# Side-chain substitutions in a minibinder against a DUF4258 protein

An aspartate flanked by two asparagines marks a polar loop on the target, a DUF4258 domain-containing protein from Actinomycetota. Beside this loop lies a patch of valine, leucine and isoleucine side chains, and an 84-residue helical minibinder is modelled across both. Every structure and every judgment of binding here comes from computation, and none from measurement.

Target sequence: MKPVILASARKHGITDEDMLHAFRNAILESADDDITMVIGPNRHGNLIEVGLVRSNDNILIIHAMQARKKYLR

Starting binder sequence: MKKEKIKKEKKEKKKEFKNADKMSDKEKKNLVFDLLALIVQMKEFGIDKDEYKEIVDFLFKLIKLQPNINKKLVEYVKDDALDD

Computed backbone of the complex, before any changes:
């Protein structure tokens, strides 16, 4: 299933390719209501957080930025 | 190929919208996000706003049928559906 990247996800300067890399290689996942937060590495190994919504036919990436401490265990 | 997939998805989502009054809240929310995904894909393909405006209208009608939808999610929808 190919994610659809929203403009809101780009506002912190994370590239589409780094979002996809983190999504594909996620190490942590946390769901809060309808939003799933995944933590994964960018293409250089630095952790980013990626917020996504799953629908029937799609995954939408709505948020991406440098990983926040509260999602790290 | 990709254009043909978008046309097929547009047709399918319009068919689903005709039955929206029979959908659960979860089903309507899923359709909202599938419509949003379709709008974003049409924008990325270079389709003009006038050609996908009908899909935007369906999306916002479905949001009105969802009084308990997360306000933060509605803002994401507005930003991507209405942004030129």
């Amino acid at each position: 299933m190919k994610p659809v990247i929203l403009a809101s996800a780009r506002k912190h300067g994370i590239t589409d390719e780094d979002m996809l890399h983190a999504f594909r290689n996620a190490i942590l996942e946390s769901a809060d209501d309808d939003i799933t937060m995944v933590i994964g590495p960018n293409r250089h190994g630095n952790l980013i957080e990626v917020g996504l919504v799953r629908s029937n036919d799609n995954i939408l990436i709505i948020h991406a930025m440098q990983a926040r401490k509260k999602y790290l265990r | 190929m990709k254009k043909e997939k978008i046309k097929k998805e547009k047709k399918e989502k319009k068919k689903e919208f005709k039955n929206a009054d029979k959908m659960s809240d979860k089903e309507k929310k899923n359709l909202v996000f599938d419509l949003l995904a379709l709008i974003v894909q049409m924008k990325e393909f270079g389709i003009d706003k006038d050609e996908y405006k009908e899909i935007v209208d369906f999306l916002f009608k479905l949001i009105k049928l969802q009084p308990n939808i997360n306000k933060k999610l509605v803002e994401y929808v507005k930003d991507d559906a209405l942004d030129d």

Each variant is made from, and compared with, the working design, meaning the best so far. Substitutions are carried forward only where stated.

## The contact faces of helices 2 and 4

Y76L, in binder helix 4, leaves the ranking about the same. The tyrosine rests against target S8 and I62, whereas leucine keeps only I62, which suggests that the aromatic ring is dispensable.

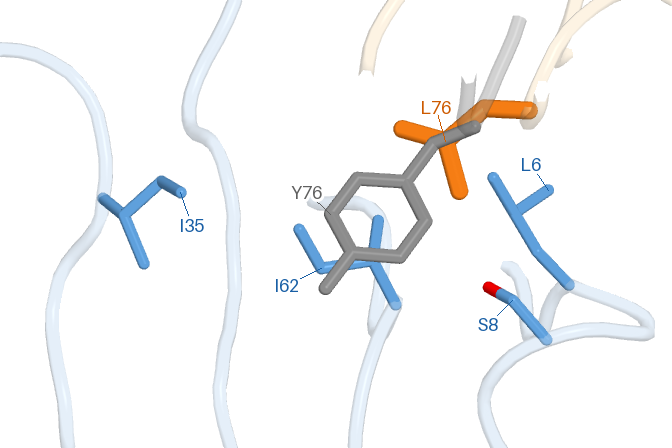
Y76L near target L6, S8, I35 and I62, with the old side chain gray, the new one orange and target residues blue. Dashes in these pictures mark polar contacts in a single prediction; a bond that most other predictions lack is treated as absent in the text.

F33Y, in helix 2, also ranks about level with the working design. The ring keeps target V53, trades L60 for R54 and S55, and gains a hydrogen bond to target D34, which binder L73 no longer touches. These gains and losses may cancel.

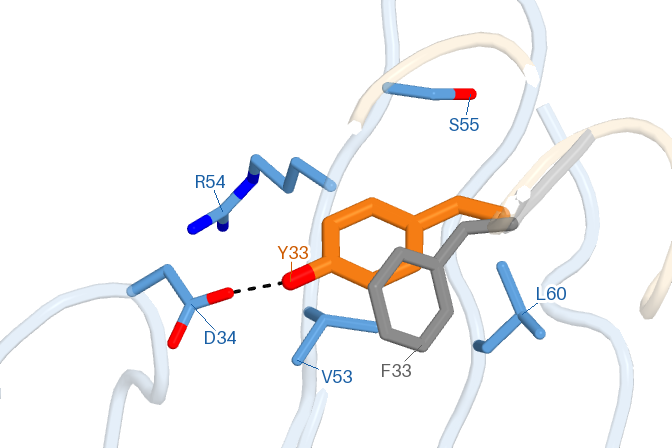
F33Y with target D34, V53, R54, S55 and L60.

Q41R in helix 2 with D80Q in helix 4 is favored by the calculation, and both enter the working design. Position 41 exchanges packing against target V4 for a hydrogen bond to N58. Q80 retains target L6 and the hydrogen bond to the A7 backbone, though it stops packing against A7, and binder K13 and E16 disengage from target D57. Both substitutions make the binder more positive, which may suit a site with several aspartates, but neither is tested alone.

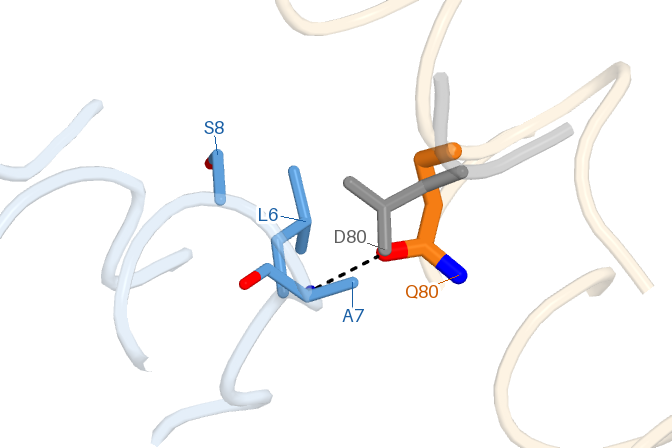
D80Q beside target L6, A7 and S8.

Combining F33M with D79Y, in helix 4, makes predicted binding far weaker. Binder F33 covers target V53 and L60, and binder D79 forms a salt bridge with target K11. The variant cannot be placed reliably, so the loss of the ring, the charge or both could be responsible.

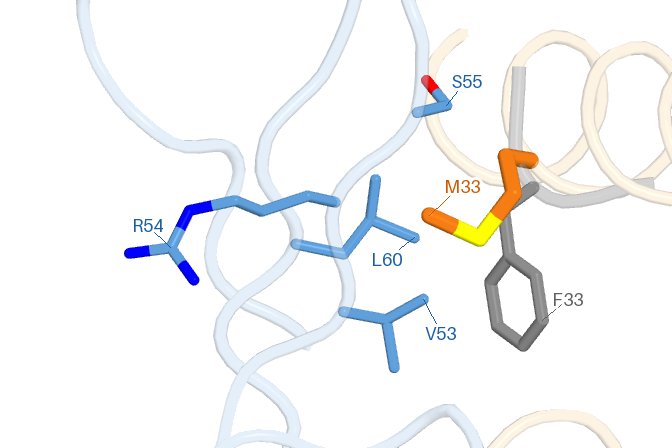
F33M among target V53, R54, S55 and L60.

The helix 2 pair K29R and V40L ranks far worse. In the working design, K29 forms a salt bridge with target D34, and V40 sits against target V4. Charge and hydrophobicity are preserved, so side-chain shape may matter, but there is no dependable model of the complex to confirm this.

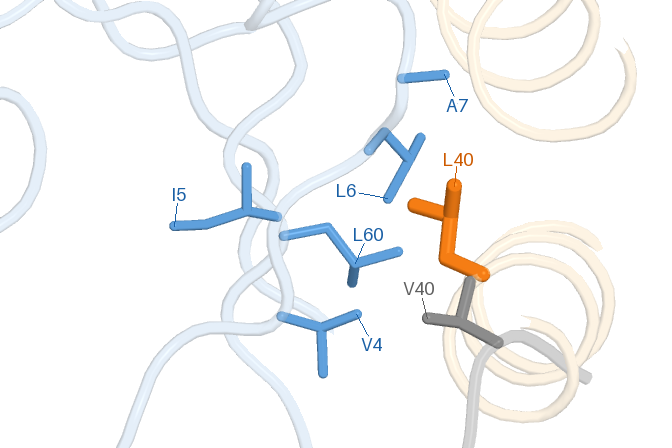
V40L laid onto the earlier design's pose, with target V4, I5, L6, A7 and L60.

Y76E is disfavored by the calculation. Glutamate keeps target S8 but loses I62, and binder N70 gives up its hydrogen bond to target D33. A carboxylate may be poorly suited to the edge of this hydrophobic patch.

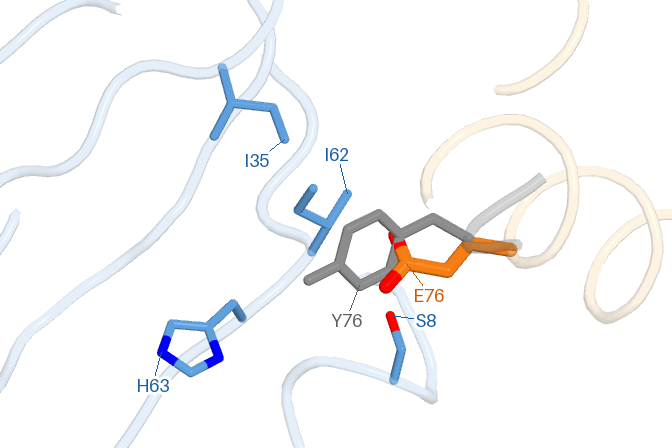
Y76E near target S8, I35, I62 and H63.

Together, D34N and L36K in helix 2 are far inferior by the score. Binder D34 hydrogen-bonds to target S55, N58 and the D57 backbone, while binder L36 lies against target L60. The variant's placement is uncertain. Asparagine could disturb the hydrogen bonds, and lysine could bring a charge onto a nonpolar surface.

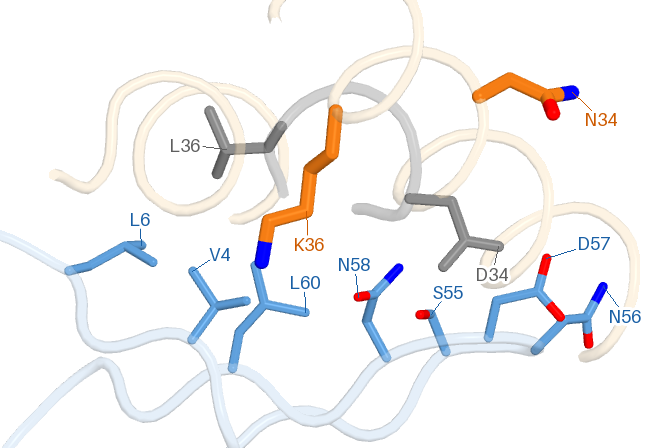
D34N and L36K laid onto the earlier design's pose, with target V4, L6, S55 through N58, and L60.

## Helix 4, its preceding loop and the hydrophobic patch

With N70Y, in the loop before helix 4, predicted binding is much weaker. The asparagine touches and hydrogen-bonds to target D33, whereas the tyrosine variant finds no trustworthy pose. A bulky ring may not fit where the small amide does.

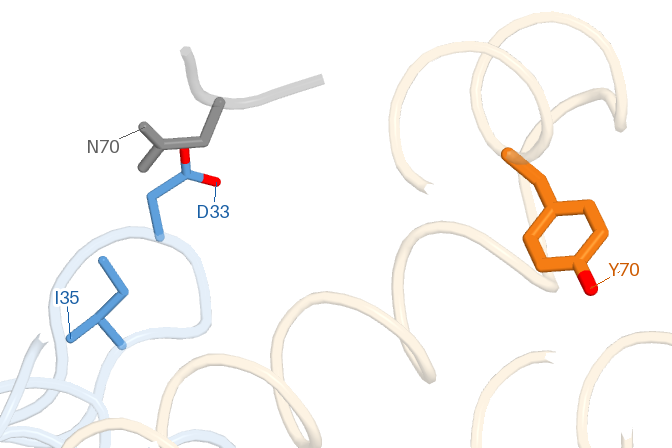
N70Y laid onto the earlier design's pose, beside target D33 and I35.

Y76K ranks better and is carried forward. Lysine keeps the contacts with target S8 and I62, despite approaching the like-charged target K11. Binder L36 gains target L6, binder L73 gains target V53, and binder N70 swaps its hydrogen bond to target D33 for a backbone one to target D34. The benefit may come from this wider resettling of the interface.

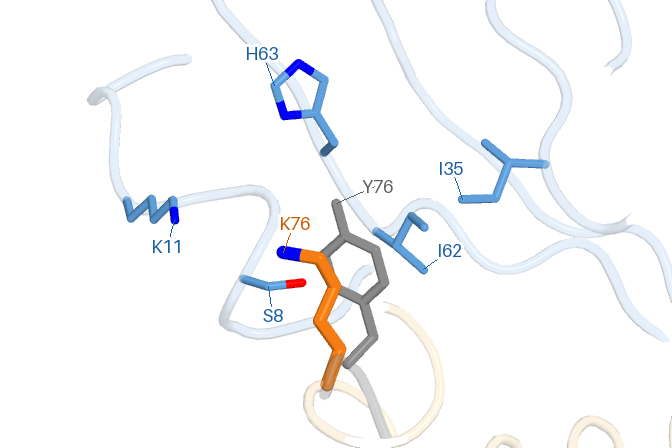
Y76K with target S8, K11, I35, I62 and H63.

A37L in helix 2, paired with N70E, is strongly disfavored. The small alanine fits against target V4 and N58, and binder N70 makes its backbone bond to target D34. No reliable complex emerges. Leucine might crowd the interface, while glutamate might be repelled by target D33 and D34.

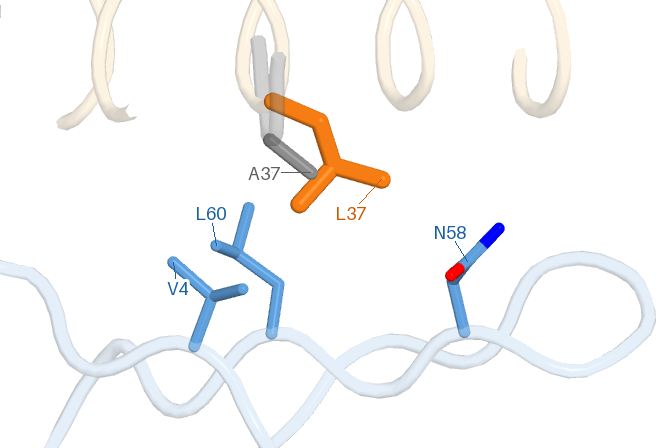
A37L facing target V4, N58 and L60.

The variant carrying I69H in the loop and L73Y in helix 4 ranks far worse. Binder I69 only grazes target D34, but L73 nestles against target D34, V53 and I62. Crowding by tyrosine is plausible, although the pose is uncertain and histidine may contribute.

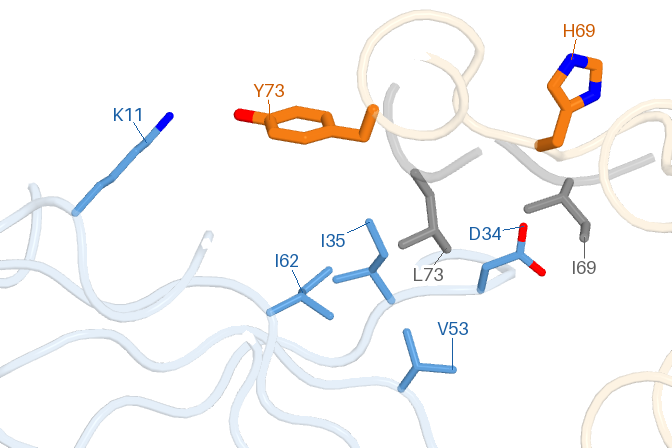
L73Y and I69H laid onto the earlier design's pose, with target K11, D34, I35, V53 and I62.

I69F with K76R gives far weaker predicted binding. Neither new side chain holds a consistent target contact, so position 76 loses target S8 and I62. The backbone bond from binder N70 also disappears, and helix 2 repacks, with A37 moving from target V4 to L60. Keeping a positive charge at 76 is evidently insufficient in this pairing.

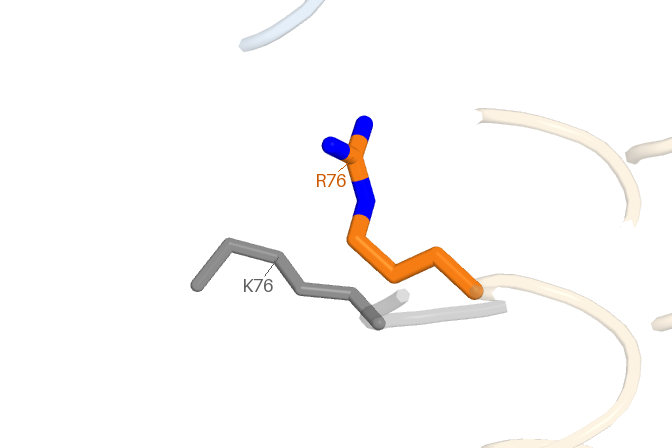
K76R with the old binder laid onto the new pose and no target residue close enough to draw.

## The target's polar loop and the interface periphery

D34E with V40I is far inferior by the score. Glutamate still hydrogen-bonds to target S55, N58 and the D57 backbone, adding the N56 backbone, and isoleucine reaches target L6 as well as V4. Although further contacts form elsewhere, binder L36 leaves target L6 and L60, and binder N30 loses its hydrogen bond to target N56. The larger side chains may prop helix 2 out of its close fit.

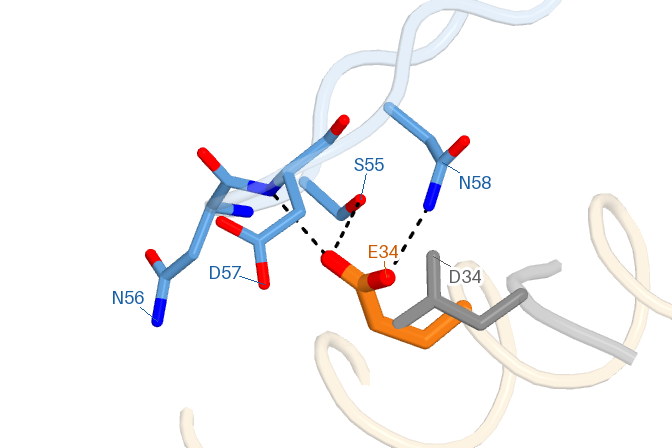
D34E against target S55, N56, D57 and N58.

Predicted binding is stronger with E9I and K10R in helix 1, and both join the working design. Neither position has a persistent target contact before or after. Nearby, binder K13 regains its salt bridge to target D57 and binder E16 again approaches that aspartate, while binder K76 loosens from target S8. The effect seems indirect, perhaps through helix positioning or reduced negative charge, and cannot be assigned to either substitution.

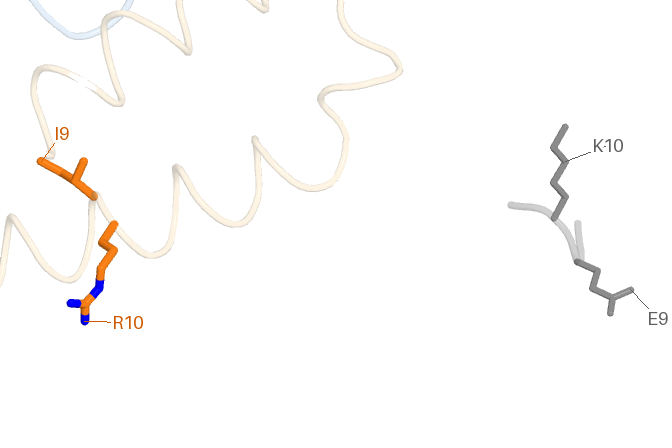
E9I and K10R with the old binder laid onto the new pose and no target residue within drawing range.

F33Y, made in this new working design, ranks worse. Phenylalanine contacts target V53, and tyrosine again adds target R54, S55 and a hydrogen bond to target D34. This time, however, binder N30 and D34 lose their packing against target N56 and D57, respectively. That disturbance may explain why a previously neutral substitution now carries a cost.

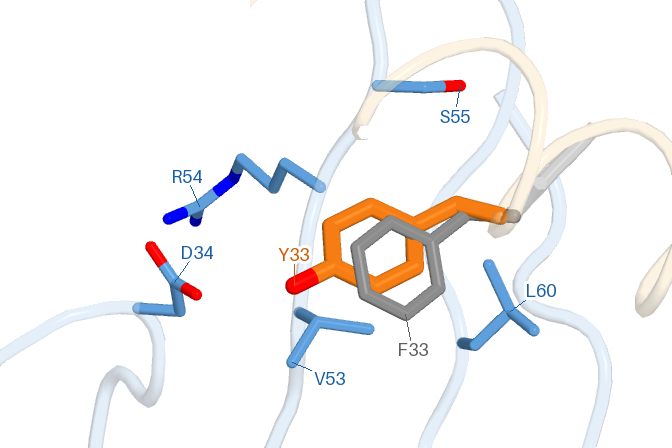
F33Y surrounded by target D34, V53, R54, S55 and L60.

K76Q is heavily disfavored by the calculation. Glutamine packs against target S8 and I62, which lysine now only brushes, while binder L73 loses target D34. The lost positive charge may matter, but the contacts do not explain so large a drop.

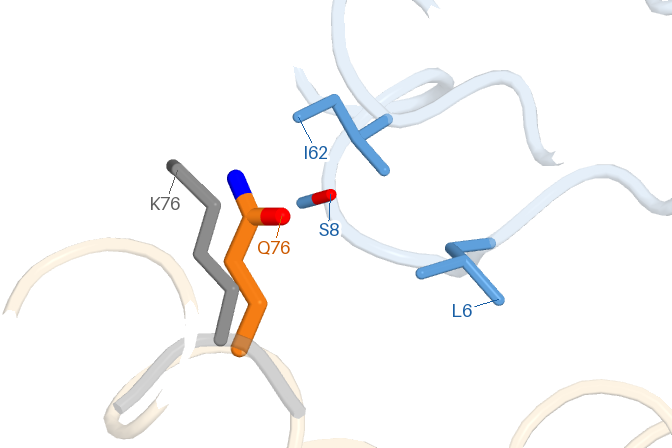
K76Q near target L6, S8 and I62.

M23L, in a binder loop, combined with F33Y gives weaker predicted binding. Position 23 has no lasting target contact with either side chain. Tyrosine extends from target V53 to R54 and S55, and the same packing against target N56 and D57 is lost. Since F33Y alone also ranks worse, it probably accounts for the result.

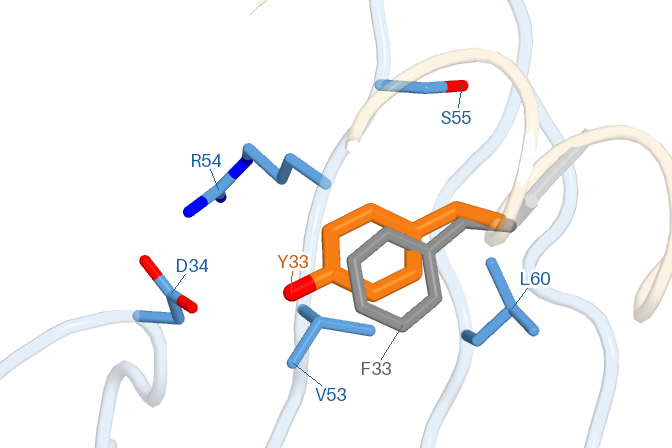
F33Y in the variant that also carries M23L, with target D34, V53, R54, S55 and L60.

The loop substitution Q66F is inferior by the score. Neither side chain engages the target consistently, and the only contact change is that binder K76 regains target S8, which leaves the decline unexplained.

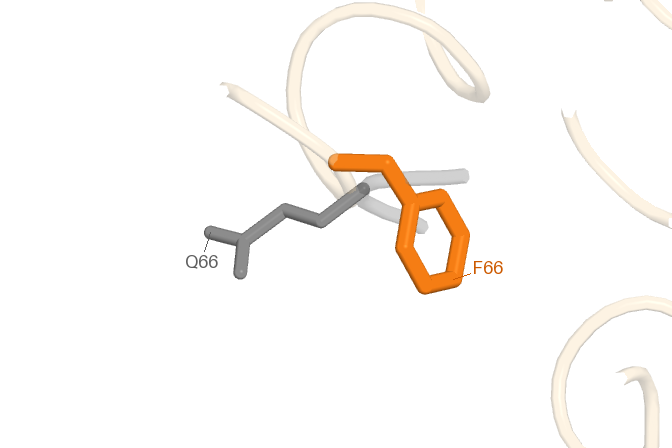
Q66F, with no target residue near enough to be drawn.

## The interface as a whole

The best design overall carries E9I, K10R, Q41R, Y76K and D80Q. It ranks far better than the starting binder, and its interface is predicted with confidence.

Final binder sequence: MKKEKIKKIRKEKKKEFKNADKMSDKEKKNLVFDLLALIVRMKEFGIDKDEYKEIVDFLFKLIKLQPNINKKLVEKVKDQALDD

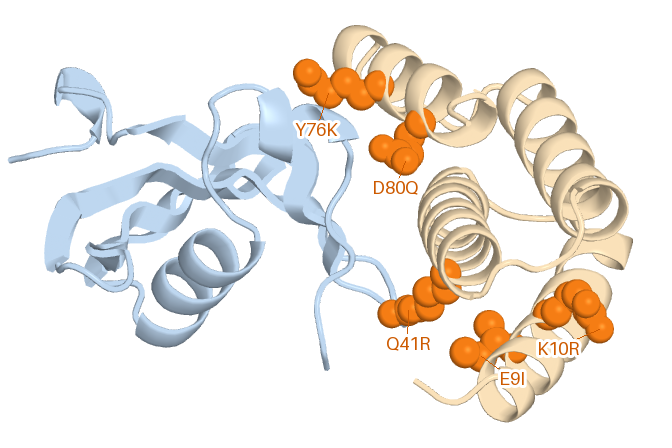
The whole final complex, with the target pale blue, the binder pale orange and side chains that differ from the start as orange spheres.

The predictions favor a binder whose helix 2 lays closely fitted nonpolar side chains (F33, L36, A37 and V40) over target V4, L6, V53 and L60. Polar binder residues border this patch: N30, D34 and R41 hydrogen-bond to the target loop from S55 to N58, while K13 and K29 form salt bridges with target D57 and D34, respectively. On the other flank, the calculation favors a small amide at binder position 70, leucine at 73 against target V53 and I62, and lysine at 76, with Q80 bonding to the target A7 backbone.

Every accepted variant makes the binder more positive, including one whose substitutions lie outside the contact surface. The predictions argue against tyrosine at 70, glutamate or glutamine at 76, and tyrosine at 33 in the final background. Enlarging binder positions 34, 37, 40 or 73 also appears unfavorable, although that evidence comes only from paired substitutions. Added contacts alone are a poor guide, since several variants gain them and still rank worse.